# Mutating a minibinder against a thiolase C-terminal domain-containing protein

The target is a thiolase C-terminal domain-containing protein from Hyphomicrobiales.

Target sequence: MAKATGKPYALVRGRGFAHEGAHQINEVPNDMTAFVAAQSAATTAYADAGIAPGDLDLAELYAPCTIIQVLVSEAMQLLPRGRGAAAGETKLGGRIPICTSGGCLSRGHPSYVTGLLTIFELWEQLTGRAGARQVPNARLAAASCELGNYNAALIHILEARE

Starting binder sequence: QTRFERVQELFEKFVEEHEDFFDDPDFSFIFGIDPDGDNVYVEVSKGSPEQQSAVITFVVEVLNIMDQ

The two are predicted to dock like this:
Amino acid sequence: MAKATGKPYALVRGRGFAHEGAHQINEVPNDMTAFVAAQSAATTAYADAGIAPGDLDLAELYAPCTIIQVLVSEAMQLLPRGRGAAAGETKLGGRIPICTSGGCLSRGHPSYVTGLLTIFELWEQLTGRAGARQVPNARLAAASCELGNYNAALIHILEARE
Amino acid sequence: QTRFERVQELFEKFVEEHEDFFDDPDFSFIFGIDPDGDNVYVEVSKGSPEQQSAVITFVVEVLNIMDQ
């Protein structure tokens, strides 16, 4: 654990994992499968962190396309189920910025792990190092990584500390 | 103690706490320290959710140390 130096740092405050079961691992990808796993993992992560989804200041989701990002956001209770995002709601300056980094394809990182890109963005946000991407007063954030054919999800809650 | 020495100590604790991960043929984790280049390198293949979460926690701590 990093030693206190008066400089901001990030802490993993909670985590959650969910898996749909062995039979669903090898099935064709299913948005319902991804939603159930993401919903369960998020519920566990929020409870582990002792927070409500409304407490989050931003989120980074590793999703391959816009529709998946919206559906995972709803499963994680970042957006009301079935509504999608209101105009500007998930952009920088909105109620809940989601994937405002532009995703992992816009970043030239040397690492291969898909979930680490979301962790690094959140670390930059929580420590005030995000520059033009900075979410004001970012203190509590969620990262998601969907596993396999979206039949599993791993979610971390990160918190800014001093 | 330099920030790179602290990161090395953190990695040694990670290995000690998770010796069983490194016996798992499906777990792959490459971590490197390059003080001359002012860099730390991480490369991970997919492991179990438990293994991935432990690596993520370790990486967050490394980032905190390197920023200090």

All structures and outcomes here are computed predictions, not laboratory measurements.

## Design 1: E43W/I56R/L63Y

In the binder's third helix, Ile56 packs against target Ile119 and His156, and Leu63 against target Phe120 and Trp123. Binder Glu43, on the second strand, has no steady contact.

It would seem that E43W/I56R/L63Y leaves predicted affinity far lower, and the starting sequence remains the baseline. No reliable bound structure emerges. Putting a charge and a larger ring into two greasy sites could be costly, but the mutations cannot be judged separately.

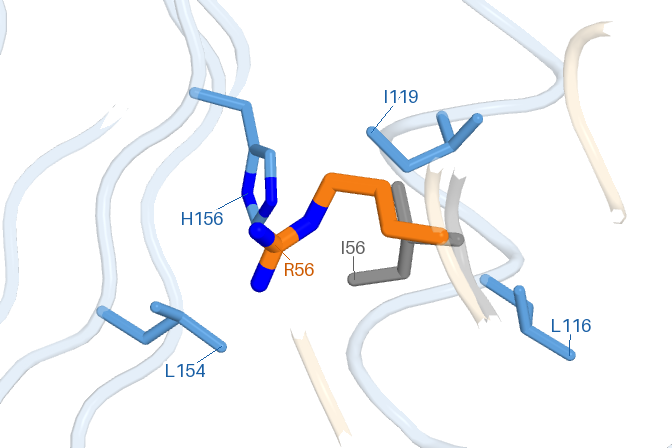
I56R overlaid on the baseline pose near target Leu116, Ile119, Leu154 and His156, with the old side chain gray, the new one orange and target residues blue. Throughout, dashed lines are the polar contacts of just the one model drawn; the text counts only contacts that most of the models share.

## Design 2: S53D

Binder Ser53, in the third helix, hydrogen-bonds to target Arg15 and His156.

S53D is predicted to be about neutral for binding, so it is not carried forward. Aspartate keeps the bond to His156 and lies against Arg15, forming a salt bridge. The energy needed to strip water from the charges may cancel what their pairing gains.

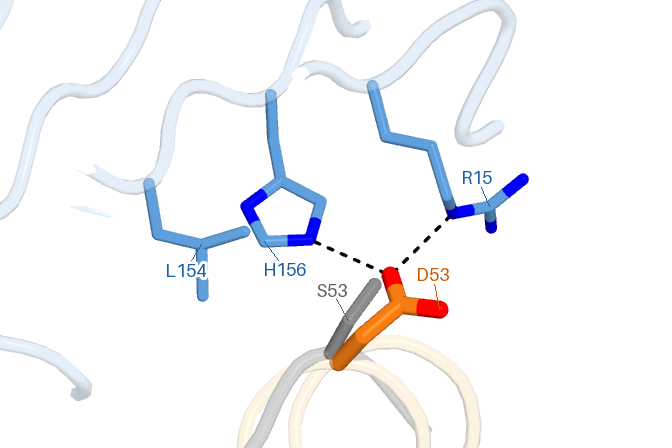
S53D beside target Arg15, Leu154 and His156.

## Design 3: S45A/S53N/L63P

Binder Ser45, on the second strand, grazes target Val113. Binder Ser53 bonds to target Arg15 and His156, while binder Leu63 rests on target Phe120 and Trp123.

The model says S45A/S53N/L63P greatly weakens the interface, and the baseline stands. The binder's placement becomes uncertain. Proline is a natural suspect because it lacks the backbone NH that a helix needs, though its effect is not isolated.

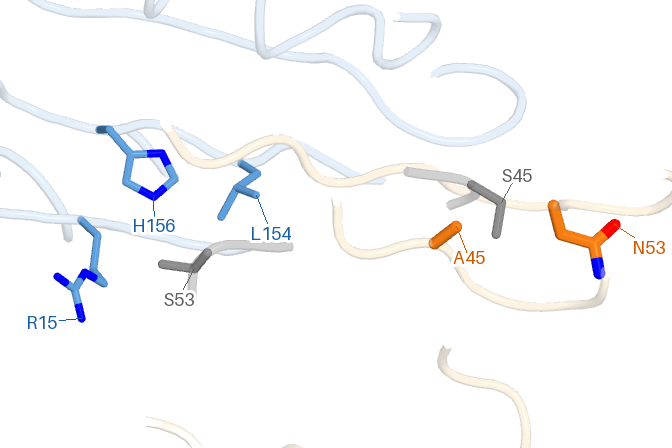
S53N and S45A overlaid on the baseline pose, with target Arg15, Leu154 and His156.

## Design 4: Q52Y

Binder Gln52, early in the third helix, only brushes target Leu147 and Leu154.

Q52Y is a predicted improvement and becomes the baseline. Tyrosine lightly touches target Cys145 and Leu154, while binder Val59 and Val60 lose their packing on target Leu116 and Val12, respectively. An aromatic ring may suit this nonpolar patch better than an amide, but such sparse contacts do not explain the gain.

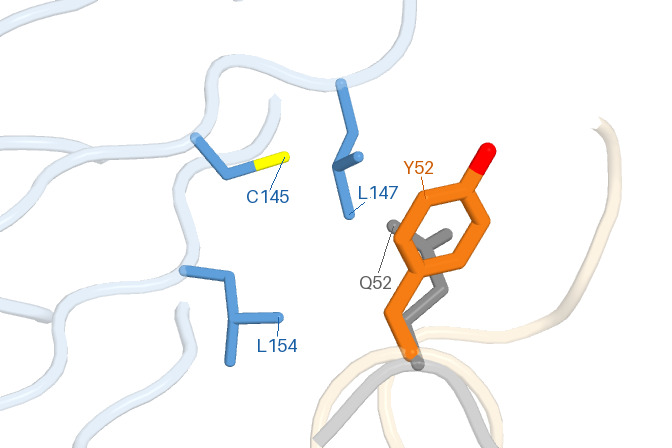
Q52Y beside target Cys145, Leu147 and Leu154.

## Design 5: E43A/V59A/D67W

Binder Glu43 has no steady partner, and binder Val59 grazes target Leu116. At the end of the helix, binder Asp67 forms salt bridges with target Lys7 and Arg129, bonds to Lys7 through its backbone, and packs on target Trp123 and Arg129.

It would seem that E43A/V59A/D67W leaves modelled affinity much lower, so the baseline is unchanged. Binder Ala43 brushes target Thr114, and binder Ala59 brushes target Val113 and Leu116. The new tryptophan still packs on Trp123 and Arg129, but both salt bridges are gone. Their loss is a plausible cause, although the alanines may contribute.

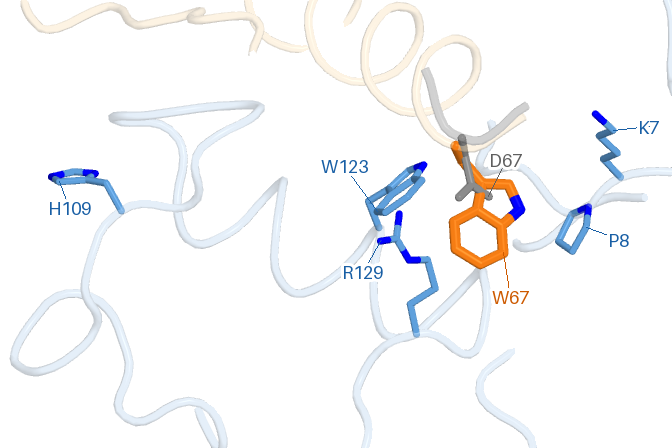
D67W among target Lys7, Pro8, His109, Trp123 and Arg129.

## Design 6: V42R/T57W/M66Y

On the binder's second strand, Val42 lightly touches target Tyr112 and Val113. In its third helix, Thr57 hydrogen-bonds to target Arg15 and Met66 packs on target Pro110.

V42R/T57W/M66Y is predicted to be highly unfavorable for binding and is dropped. The model finds no dependable pose. All three replacements are larger, so crowding is possible, but no single culprit can be named.

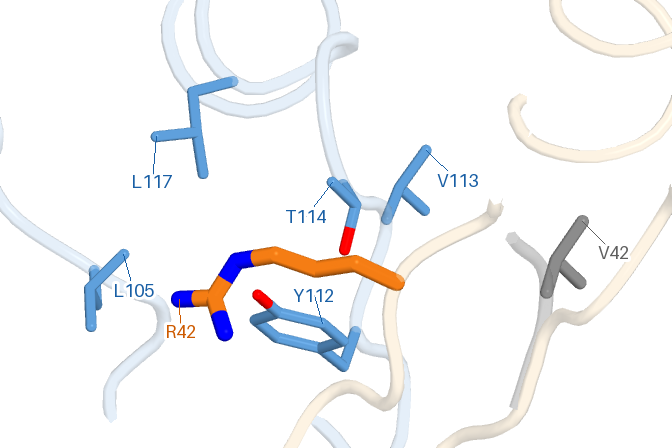
V42R overlaid on the baseline pose near target Leu105, Tyr112, Val113, Thr114 and Leu117.

## Design 7: V44I/S53N/V59M

Binder Val44, on the second strand, packs on target Leu116, which binder Val59 also grazes. Binder Ser53 bonds to target Arg15 and His156.

The model says V44I/S53N/V59M weakens the interface considerably, and the baseline holds. Binder Ile44 stays on Leu116, and binder Met59 reaches target Leu116, Ile119 and Phe120. Binder Asn53 keeps the His156 bond but only packs against Arg15, while binder Pro49 loses target Leu147. The added bulk may shift the helix, though the contacts leave so large a drop unexplained.

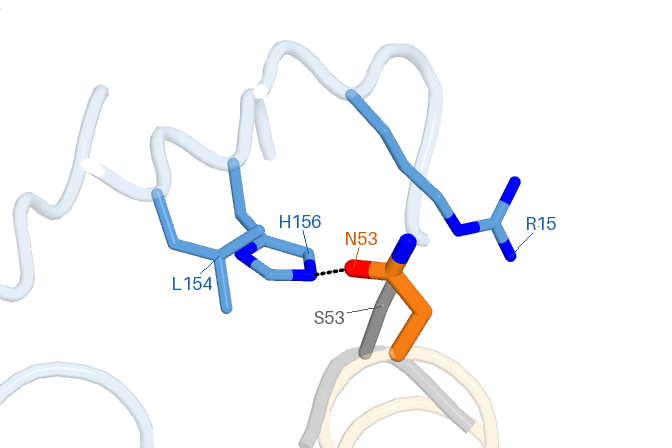
S53N beside target Arg15, Leu154 and His156.

## Design 8: N64D

Binder Asn64, late in the third helix, packs on target Tyr9 and hydrogen-bonds to target Trp123 and the backbone of target Ala10.

N64D is a large predicted regression from the baseline and is discarded. No credible complex is obtained. Asparagine can both donate and accept hydrogen bonds, whereas the similarly shaped aspartate only accepts them and adds a charge. The site probably depends on the neutral amide.

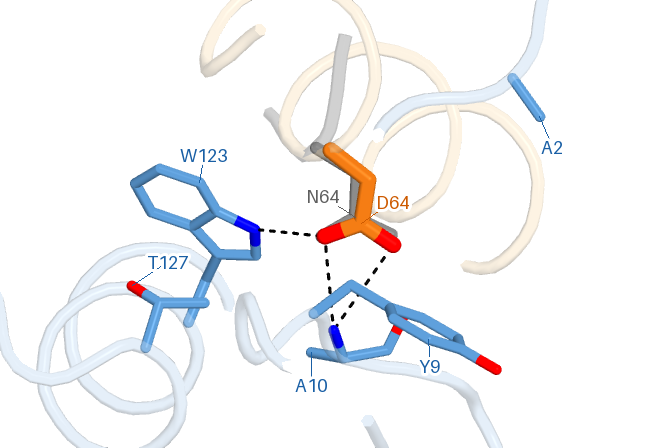
N64D among target Ala2, Tyr9, Ala10, Trp123 and Thr127.

## Design 9: N64F

This mutation puts an aromatic ring in place of binder Asn64, which touches target Tyr9 and bonds to target Ala10 and Trp123.

It would seem that N64F leaves predicted affinity far lower, and the baseline stays. The pose is again unresolved. Phenylalanine is bulky and its side chain cannot form these hydrogen bonds, so the aromatic neighbors apparently offer too little in return.

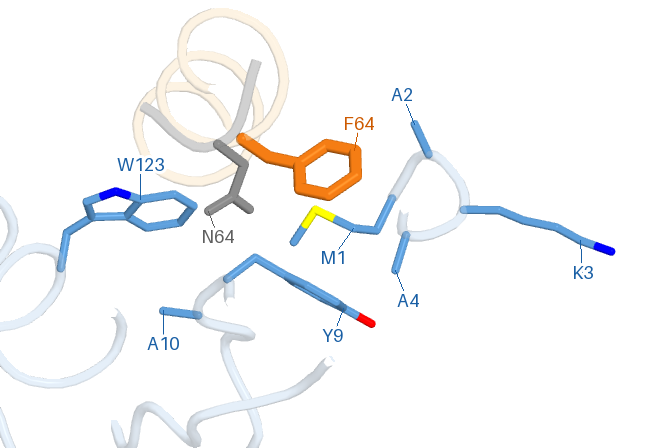
N64F among target Met1, Ala2, Lys3, Ala4, Tyr9, Ala10 and Trp123.

## Design 10: L63M

Binder Leu63 sits against the rings of target Phe120 and Trp123.

L63M is computed to be unfavorable for binding and is not kept. Methionine reaches the same rings, and binder Val42 and Val59 gain packing on target Leu116 and Phe120, respectively. The contacts therefore do not account for the decline. Branched leucine may simply fit better, with less flexibility to give up on binding.

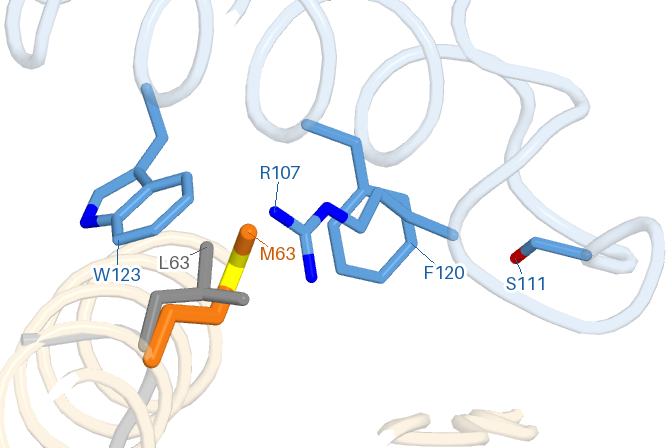
L63M near target Arg107, Ser111, Phe120 and Trp123.

## Design 11: Y41S/E43G/T57I

Binder Tyr41 and Glu43, both on the second strand, make no lasting target contact. Binder Thr57 hydrogen-bonds to target Arg15.

The model says Y41S/E43G/T57I strengthens the interface, and all three mutations enter the baseline. Binder Ser41 now touches target Tyr112, and binder Gly43 grazes target Thr114. Binder Ile57 trades the hydrogen bond for packing on target Val12. Smaller strand residues may allow a closer approach while isoleucine covers a nonpolar spot, but the credit belongs to the set.

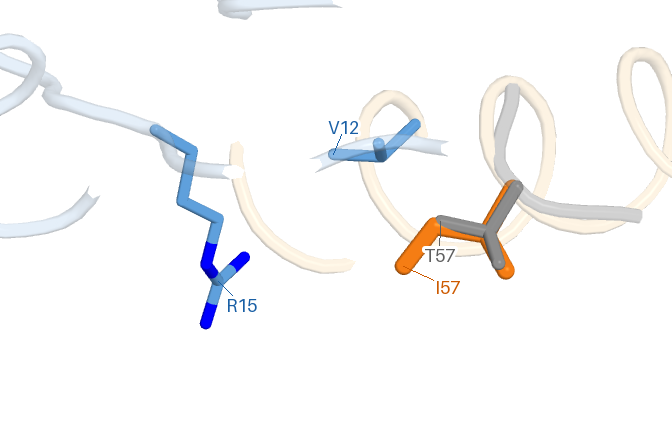
T57I beside target Val12 and Arg15.

## Design 12: K46L

Binder Lys46, at the end of the second strand, has no steady contact with the target.

K46L is predicted to fall far behind the baseline and is set aside. Leucine packs on target Tyr112. Binder Tyr52 gains packing on target Leu154 and His156, and binder Pro49 moves from target Leu147 to Leu154. These contacts do not explain the loss; lysine's charge may matter to the binder's own structure.

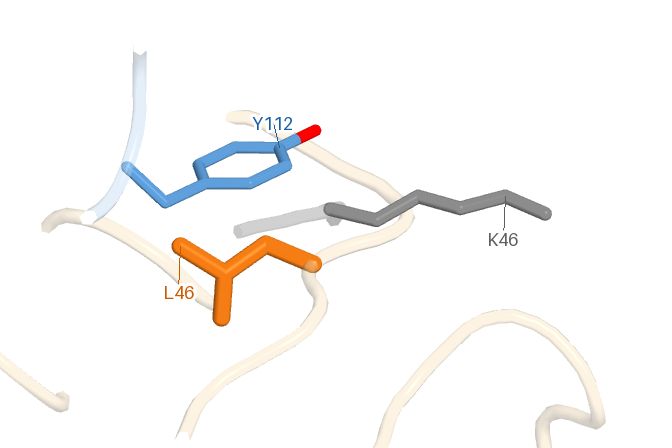
K46L beside target Tyr112.

## Design 13: V40M

Binder Val40, on the second strand, makes only glancing contact with target Tyr112.

It would seem that V40M lowers predicted affinity, so the baseline keeps valine. Methionine finds no steady partner. Binder Val42 and Tyr52 gain contact with target Leu116, while binder Val44 loses it. Beta-branched residues such as valine favor strands, so the mutation may unsettle this one.

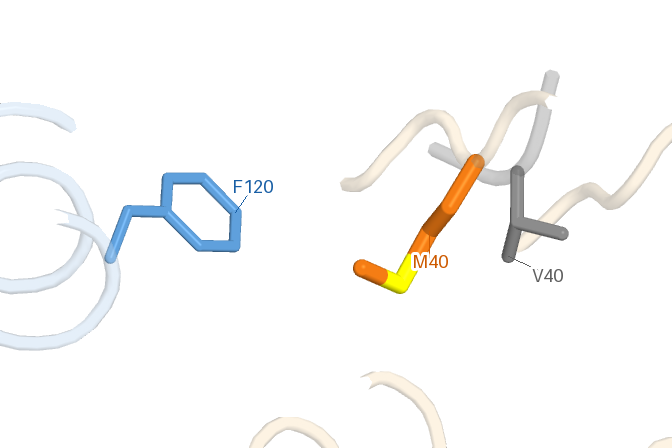
V40M with target Phe120.

## Design 14: I56V

Binder Ile56, midway along the third helix, packs on target Ile119 and His156.

I56V is predicted to be favorable for binding and joins the baseline. Valine keeps both partners with one carbon fewer. Binder Val44 now packs on target Tyr112, the backbone of binder Gly47 bonds to that tyrosine, and binder Pro49 shifts from target Leu147 to Leu154. A smaller side chain that is still hydrophobic seems to let neighboring parts of the binder settle closer.

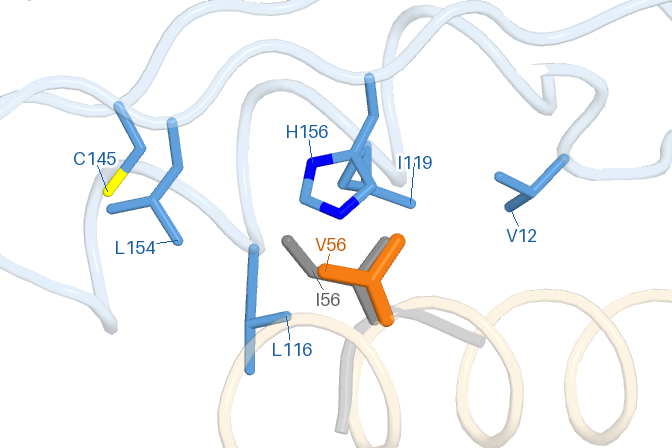
I56V among target Val12, Leu116, Ile119, Cys145, Leu154 and His156.

## Design 15: P49I

Binder Pro49, at the start of the third helix, packs on target Phe17 and Leu154.

The model says P49I weakens the interface, so proline stays. Isoleucine keeps both contacts and adds target Leu147, which makes lost packing an unlikely cause. Proline suits the first turn of a helix, and its rigidity may be worth more than extra surface.

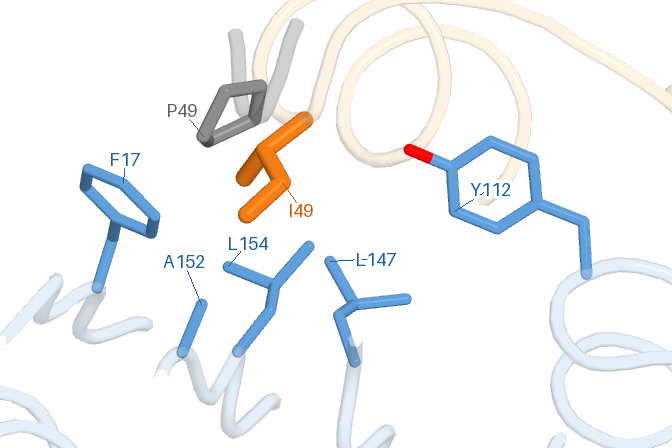
P49I among target Phe17, Tyr112, Leu147, Ala152 and Leu154.

## Design 16: V44F

Binder Val44 packs on target Tyr112 and Leu116.

V44F brings essentially no predicted change from the baseline and is not adopted. Phenylalanine keeps Tyr112 but gives up Leu116. Contact between the two rings may roughly offset the packing that is lost.

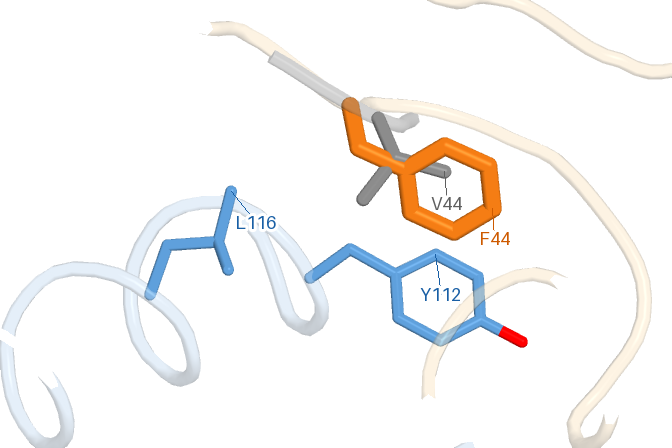
V44F beside target Tyr112 and Leu116.

## Design 17: N64D

This mutation returns on the updated baseline, where binder Asn64 still packs on target Tyr9 and bonds to target Trp123 and the Ala10 backbone.

It would seem that N64D once more leaves computed affinity far lower, and asparagine is retained. The complex cannot be placed with any certainty. Gains elsewhere apparently do not compensate for replacing this amide with a charge.

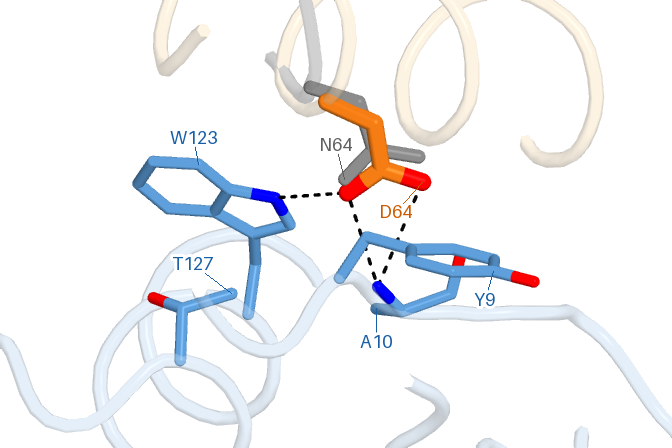
N64D among target Tyr9, Ala10, Trp123 and Thr127.

## Design 18: Y52N

In the current baseline, binder Tyr52 packs against target Tyr112, Gly115, Leu116, Cys145, Leu154 and His156.

Y52N is predicted to be strongly unfavorable for binding, and the baseline stands. Asparagine merely brushes Leu154. Binder Val44 loses its packing on Tyr112 and Leu116, and binder Gly47 loses its bond to Tyr112. The ring probably fills a pocket and steadies these neighboring contacts, which an amide, whether asparagine or the original glutamine, does less well.

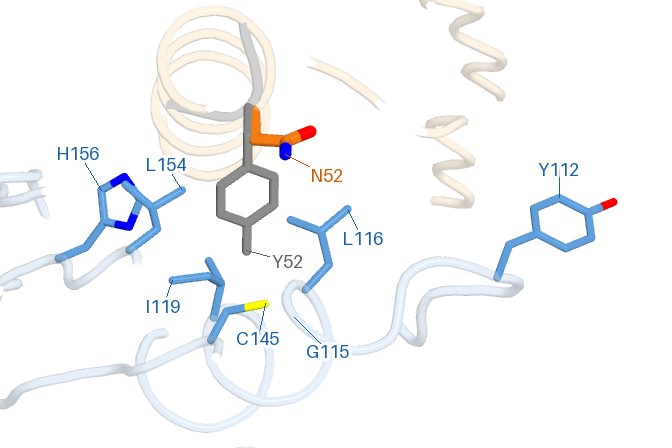
Y52N among target Tyr112, Gly115, Leu116, Ile119, Cys145, Leu154 and His156.

## The resulting binder

The best overall is design 14, carrying Y41S/E43G/Q52Y/I56V/T57I. It is predicted to bind far better than the starting sequence, with a confidently modelled interface.

Final binder sequence: QTRFERVQELFEKFVEEHEDFFDDPDFSFIFGIDPDGDNVSVGVSKGSPEQYSAVVIFVVEVLNIMDQ

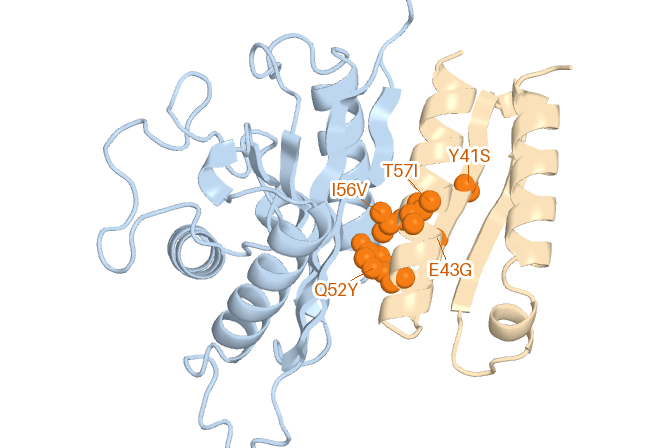
The whole final complex, with the target pale blue, the binder pale orange and side chains that differ from the start as orange spheres.

## What this target wants

The predictions favor a helix laid along a mostly hydrophobic surface. At its start, binder Pro49 covers target Phe17 and Leu154, and the large ring of binder Tyr52 lies between target Tyr112, Leu116, Leu154 and His156. Nearby, target Tyr112 takes hydrogen bonds from the backbone at binder positions 47 and 48, and packing from valine or phenylalanine at 44.

Further along, branched aliphatic side chains are favored: binder Val56 on target Ile119 and His156, and binder Leu63 on target Phe120 and Trp123. Binder Val55, Ile57 and Val60 cover target Leu116, Val12 and Ala10, respectively, though none is tested alone.

The polar sites call for matched partners. Serine or aspartate at binder position 53 serves target Arg15 and His156. Binder position 64 favors asparagine for target Trp123 and the Ala10 backbone, and an acid at 67 probably suits target Lys7 and Arg129.

The predictions argue against aspartate or phenylalanine at binder position 64, a small polar residue at 52, and the hydrophobic swaps V40M, K46L, P49I and L63M. Several of those swaps add contacts and still fare worse, so fit appears to matter more here than extra nonpolar surface.